# Fitting a minibinder to an addiction module antidote protein

The surface we are covering belongs to an addiction module antidote protein from Pseudomonadota. A loop near its N-terminus offers a phenylalanine, and the neighbouring helices present aliphatic and aromatic side chains alongside several acidic and polar ones.

Here is the target: MTTKTTQFDVQAHLQTDEDCRLFLEAVFEDGGDDVSYIAQAIGEVVRARGMMQLARETGLSRESLYRALSAEGNPSFATVLKVMHALGMQLTPTAA

And here is our starting binder, 63 residues with three helices: PLSVEERIEILEKEADRLLKEGNPELAKIIREAIEEMRTSPRVSAFIIYNAAMILIDKWRAKQ

In silico complex, binder last:
Amino acid sequence: MTTKTTQFDVQAHLQTDEDCRLFLEAVFEDGGDDVSYIAQAIGEVVRARGMMQLARETGLSRESLYRALSAEGNPSFATVLKVMHALGMQLTPTAA
Amino acid sequence: PLSVEERIEILEKEADRLLKEGNPELAKIIREAIEEMRTSPRVSAFIIYNAAMILIDKWRAKQ
Repeated sequence: MTTKTTQFDVQAHLQTDEDCRLFLEAVFEDGGDDVSYIAQAIGEVVRARGMMQLARETGLSRESLYRALSAEGNPSFATVLKVMHALGMQLTPTAA
Repeated sequence: PLSVEERIEILEKEADRLLKEGNPELAKIIREAIEEMRTSPRVSAFIIYNAAMILIDKWRAKQ
């Protein structure tokens, strides 16, 4: 937790659907097979859009979402798909 | 893939360009992101980097 001194707050910059979409696009392009990085990035978006709402829409508890979408998480692919759908997004393969 | 230090170098250059482009307020925000990256684990630093780059891209799209 930071005080009112200088800091950069990722959450403050994920306030629109467009911002969240652009952010996740960049992360997926950047992430390769880095599960910790991708999971935490999705977690940032979920926290910005509303953890309680996403928990309801996915059928997962808030605690389960928080843990799965942390740097220490290893979310199932089913969880990732549910979360992306609830965010109004779909995964599409592209050539590297 | 870019390292944390390489990403910091990119943002340093972007902050300098933002001053020349007349947005010192965003340049300050980008330098704050750089300082947060220096004290963050690798995963957090990558997340900060991408969030900062989107701010820059959005501002330039409006110019």

The structures are models, so take every effect on binding as a prediction, not a measurement. We compare each mutant with the parent sequence, meaning the best design up to that point.

1. We begin with A51L, in the binder's third helix, where alanine touches target F8 and F23. The modelled interface is likely better than that of the parent sequence. Leucine keeps both contacts and reaches target V10, H13 and L14, probably filling a largely hydrophobic hollow that alanine leaves open. We carry A51L forward.

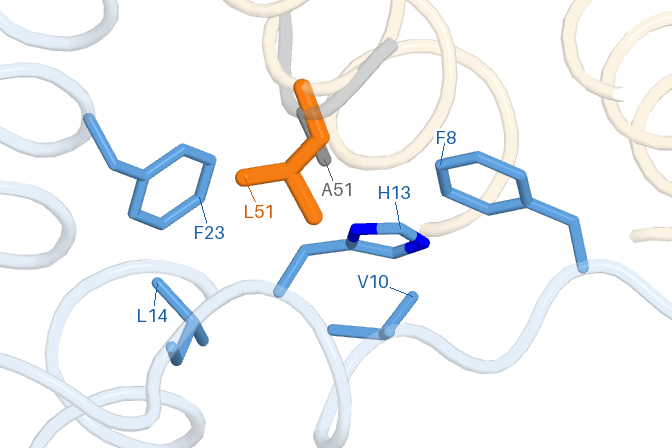
A51L is shown with the old side chain in gray, the new one in orange, and target F8, V10, H13, L14 and F23 in blue. Only one of the repeated predictions is pictured each time, with dashes for its possible hydrogen bonds; a bond that most other predictions lack is treated as absent in the text.

2. I29T/I48T changes isoleucines in the second and third helices, both resting against target F8. By prediction, this mutant may well bind less tightly than the parent sequence. Both threonines still reach F8, but binder L51 loses target H13. A smaller, more polar side chain may cover the ring less well, though this pair cannot tell us which position matters.

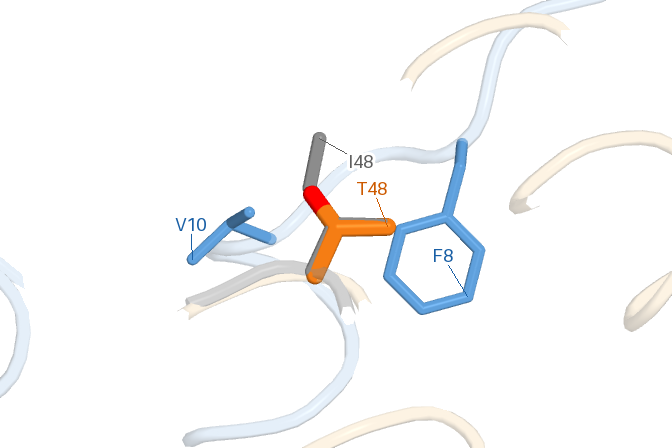
I48T is shown beside target F8 and V10.

3. Now consider E36W/F46I. The glutamate in helix two touches target F8, and the phenylalanine in helix three meets target Y37. Against the parent sequence, the mutant ranks far lower for predicted binding. Both contacts survive, and tryptophan adds target K4, yet binder I29, N50 and L51 lose target F8, F23 and L14, respectively. The pair seems to disturb the surrounding packing.

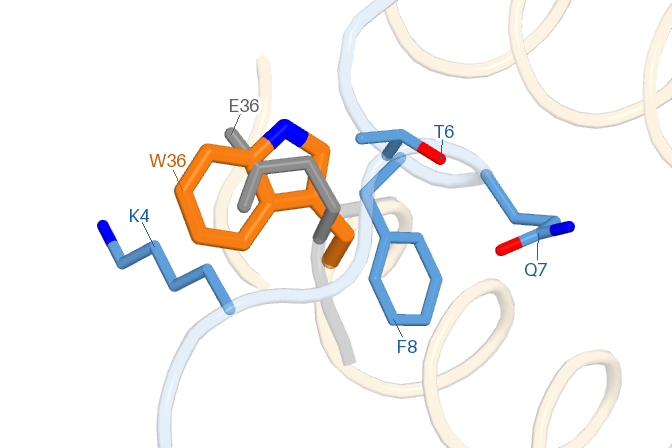
E36W is shown with target K4, T6, Q7 and F8.

4. I54W replaces a third-helix isoleucine lying against target L22 and F23. This substitution greatly weakens predicted affinity. Tryptophan touches target D19 and L22 but gives up F23, as does binder N50. The large ring may fit poorly here, easing the helix away from that phenylalanine.

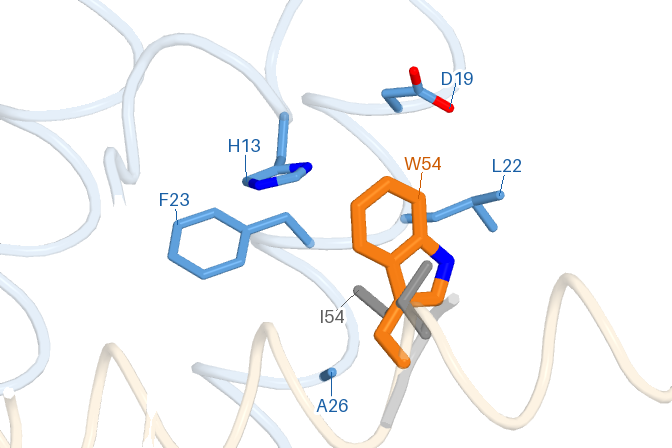
I54W appears with target H13, D19, L22, F23 and A26.

5. I47W takes us to the middle of the interface, where the third-helix isoleucine contacts target V10, F23, Y37, Q40 and A41. Computationally, the mutant binds comparably to the parent sequence. Tryptophan trades target V10 for E44, while binder R42 and V43 lose contacts nearby. Gains and losses may cancel, and we keep isoleucine.

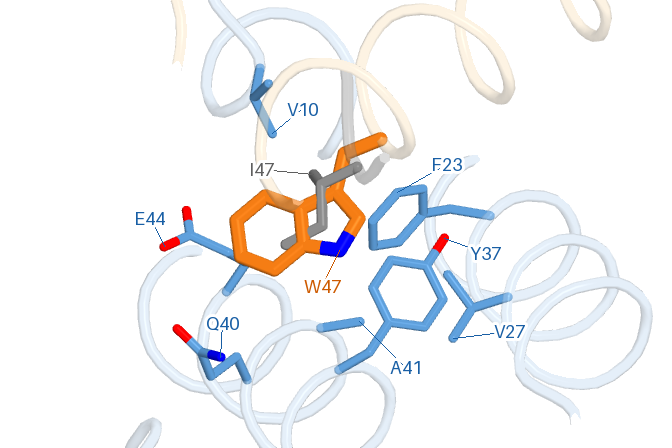
I47W appears among target V10, F23, V27, Y37, Q40, A41 and E44.

6. I48T/L51A alters two third-helix residues: isoleucine on target F8, and leucine on target F8, V10, H13, L14 and F23. The modelled interface is likely worse than that of the parent sequence. Threonine retains F8, while alanine falls short of H13 and L14. That fits the idea of leucine filling a hollow, although either substitution could contribute.

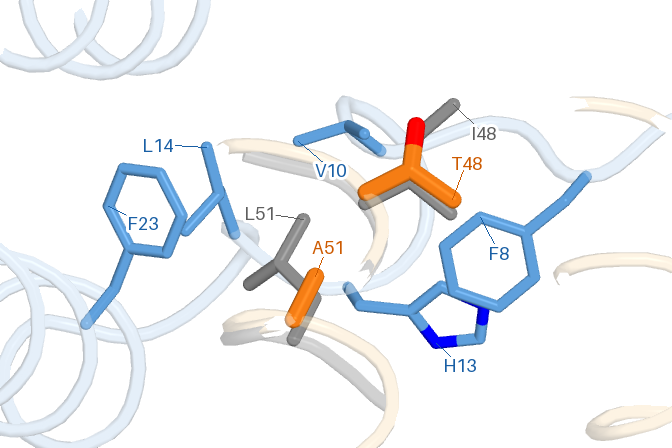
I48T/L51A is shown with target F8, V10, H13, L14 and F23.

7. R42Q, early in helix three, replaces an arginine that forms a salt bridge with target D34. The prediction is that this mutant may well bind as tightly as the parent sequence. Glutamine finds no lasting partner, and binder L51 loses target H13. The bridge apparently adds little, perhaps because water competes for both charges. The parent sequence stands.

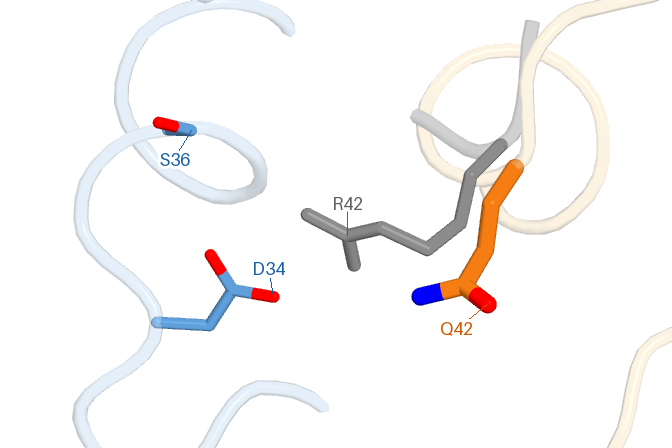
R42Q is shown near target D34 and S36.

8. V43T/K58Q changes opposite ends of helix three. Valine touches target S36, Y37 and Q40, while lysine pairs with target D19. Against the parent sequence, the mutant ranks higher for predicted binding. Threonine keeps S36 and Y37 and hydrogen-bonds to Q40, while the new glutamine only grazes target D19 and L22. A hydroxyl on a valine-like shape plausibly suits this polar patch, but we cannot divide the credit. Both substitutions join the parent sequence.

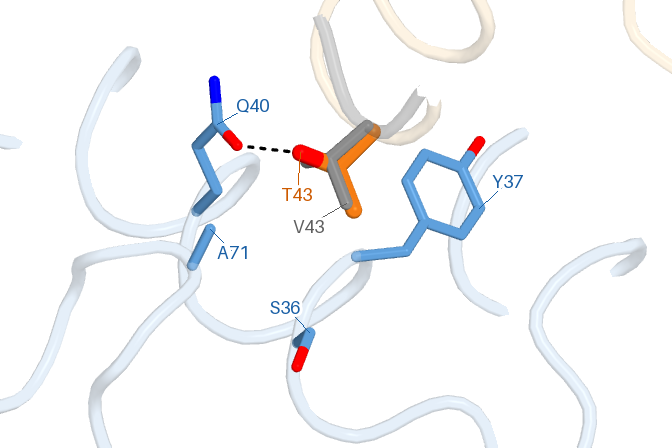
V43T appears with target S36, Y37, Q40 and A71.

9. In E9K/N50S, the first-helix glutamate has no regular target partner. The third-helix asparagine touches target F23 and A26 and hydrogen-bonds to D30 and Y37. The pair leaves predicted affinity about where it is. Lysine also finds no partner, and serine keeps only F23 and the bond to Y37, which may be enough. We retain neither substitution.

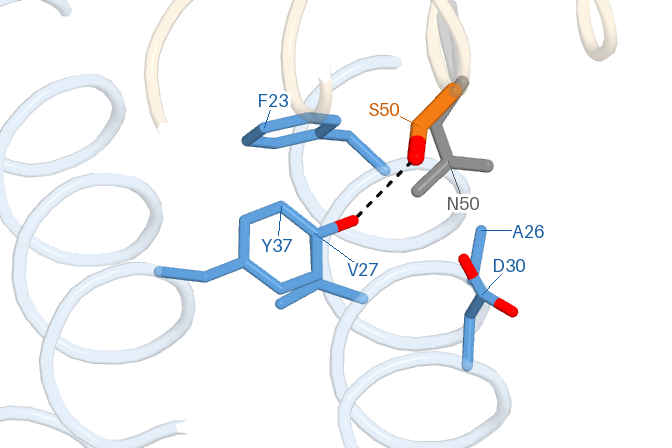
N50S is shown with target F23, A26, V27, D30 and Y37.

10. Next is I29T alone, replacing the second-helix isoleucine that leans on target F8. Computationally, binding is comparable to that of the parent sequence, which we keep. Threonine still touches the ring. This tolerance points toward I48T as the costly half of the second mutant, although the parent sequence has changed since then.

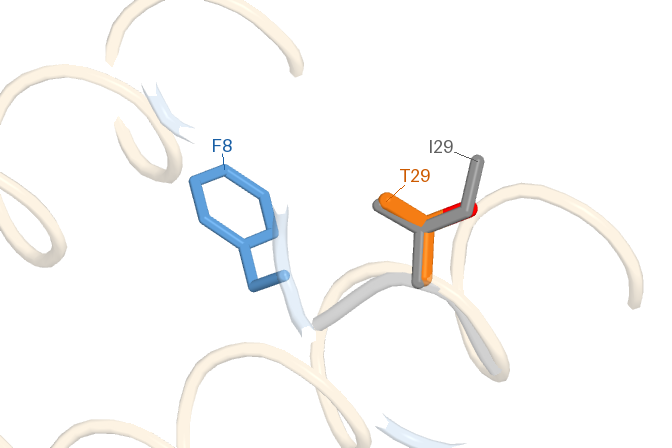
I29T is shown beside target F8.

11. N50S by itself removes the asparagine that engages target F23, A26, D30 and Y37. The modelled interface is likely on a par with that of the parent sequence. Serine again holds F23 and hydrogen-bonds to Y37, suggesting that the A26 contact and the bond to D30 are dispensable. With no gain, asparagine stays.

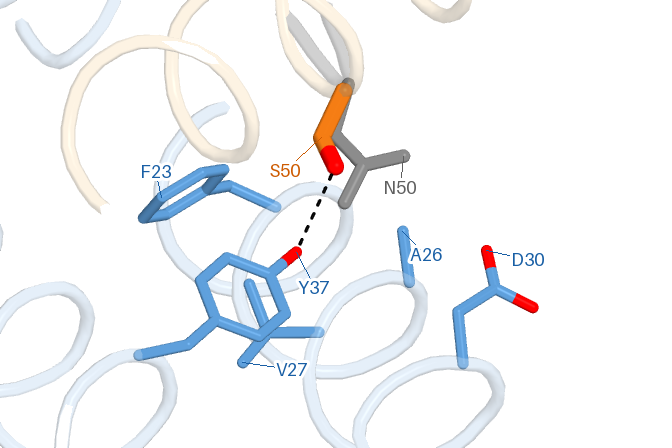
N50S appears beside target F23, A26, V27, D30 and Y37.

12. E32D/Q58M changes a second-helix glutamate resting on target Q7 and a third-helix glutamine skimming target D19 and L22. By prediction, this mutant may well bind as tightly as the parent sequence. Aspartate just brushes target F8, and methionine makes the same faint contacts as glutamine. Both positions look peripheral, and we adopt neither substitution.

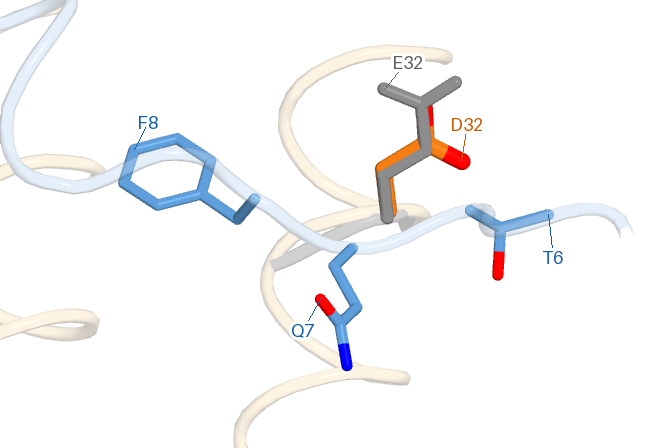
E32D is shown with target T6, Q7 and F8.

13. E32Y/E35M replaces two second-helix glutamates that both touch target Q7. The mutant ranks about level with the parent sequence for predicted binding. Tyrosine settles against target T6, and methionine makes no consistent contact. This stretch of target loop seems fairly indifferent to its partners, and the parent sequence is unchanged.

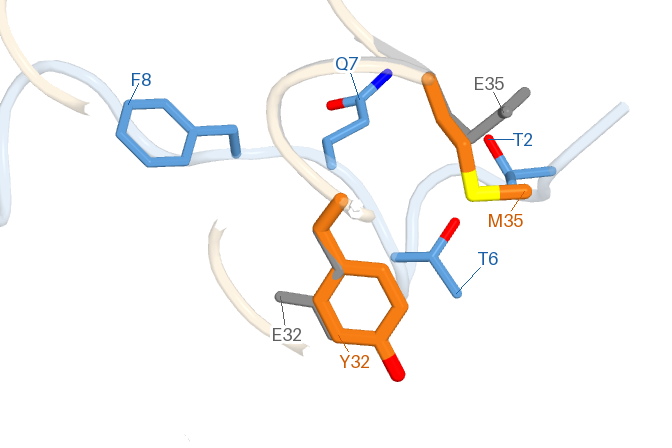
E32Y/E35M appears with target T2, T6, Q7 and F8.

14. In R7Y/S44R, the first-helix arginine forms a salt bridge with target D30, and the third-helix serine hydrogen-bonds to target Q40. Together, the substitutions sharply weaken predicted affinity. Tyrosine scarcely reaches D30, the new arginine pairs with target E44, and binder L51 loses target H13. Lost polar contacts or crowding at binder position 44 may outweigh the new bridge, but we cannot separate the effects.

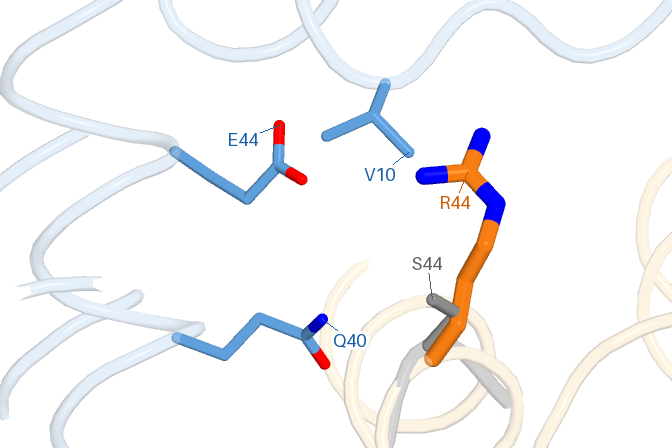
S44R is shown with target V10, Q40 and E44.

15. F46N replaces the third-helix phenylalanine lying against target Y37. Computationally, the mutant binds less favorably than the parent sequence. Asparagine still touches Y37, but binder E36 and N50 lose target F8 and F23, respectively. A small amide is probably a poor stand-in for an aromatic face, a reading consistent with the earlier mutant containing F46I.

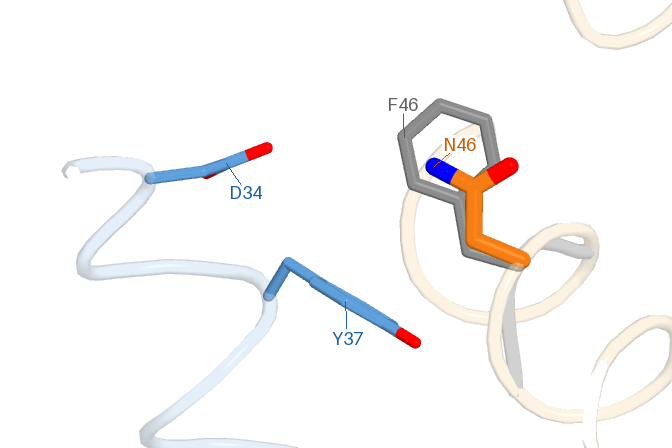
F46N appears beside target D34 and Y37.

16. A33R changes a second-helix alanine that sits against target F8. The modelled interface is likely worse than that of the parent sequence. Arginine keeps that contact, but binder I29 loses it, and binder L51 loses target L14. The long, charged side chain probably crowds a spot suited to a methyl group.

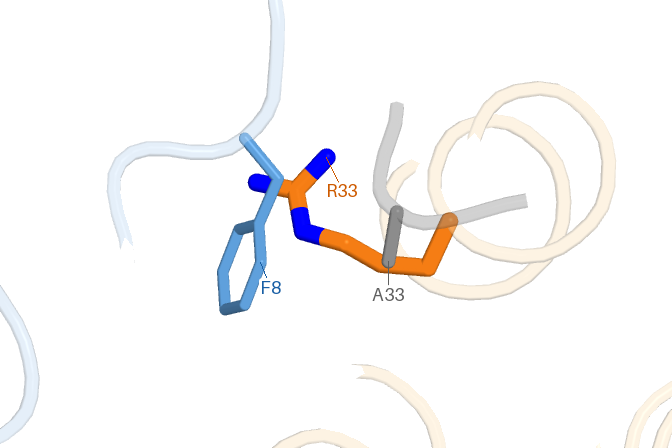
A33R is shown beside target F8.

Our best design overall is therefore V43T/A51L/K58Q. It ranks far above the starting binder for predicted binding, and its interface is modelled with confidence.

Here is its sequence: PLSVEERIEILEKEADRLLKEGNPELAKIIREAIEEMRTSPRTSAFIIYNLAMILIDQWRAKQ

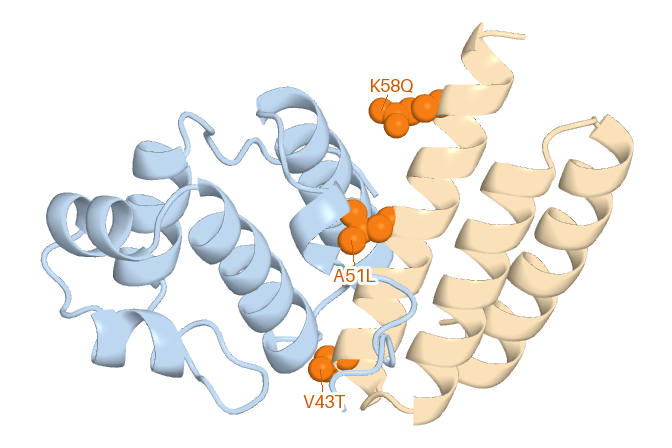
The whole final complex shows the target in pale blue and the binder in pale orange, with the V43T/A51L/K58Q side chains as orange spheres.

So what does this target want? The predictions favor a third helix that fits closely against target F8, F23 and Y37 and their neighbours. On the binder, that means leucine over alanine at 51, isoleucine over tryptophan at 54, an aromatic ring at 46, and probably a hydrophobic side chain at 48. Position 47 is central but accepts either isoleucine or tryptophan. In helix two, a small residue at 33 appears to let its neighbours gather around target F8.

Among the binder's polar positions, the predictions favor T43 and Q58 as a pair, with the threonine bonding to target Q40, and they support keeping R7 and S44, which are only tested together. Binder positions 9, 29, 32, 35, 42 and 50 tolerate the substitutions tried. What the models discourage is extra bulk at 33 or 54, a small polar residue at 46, and combinations such as E36W/F46I or R7Y/S44R, which gain a new contact while giving up established ones.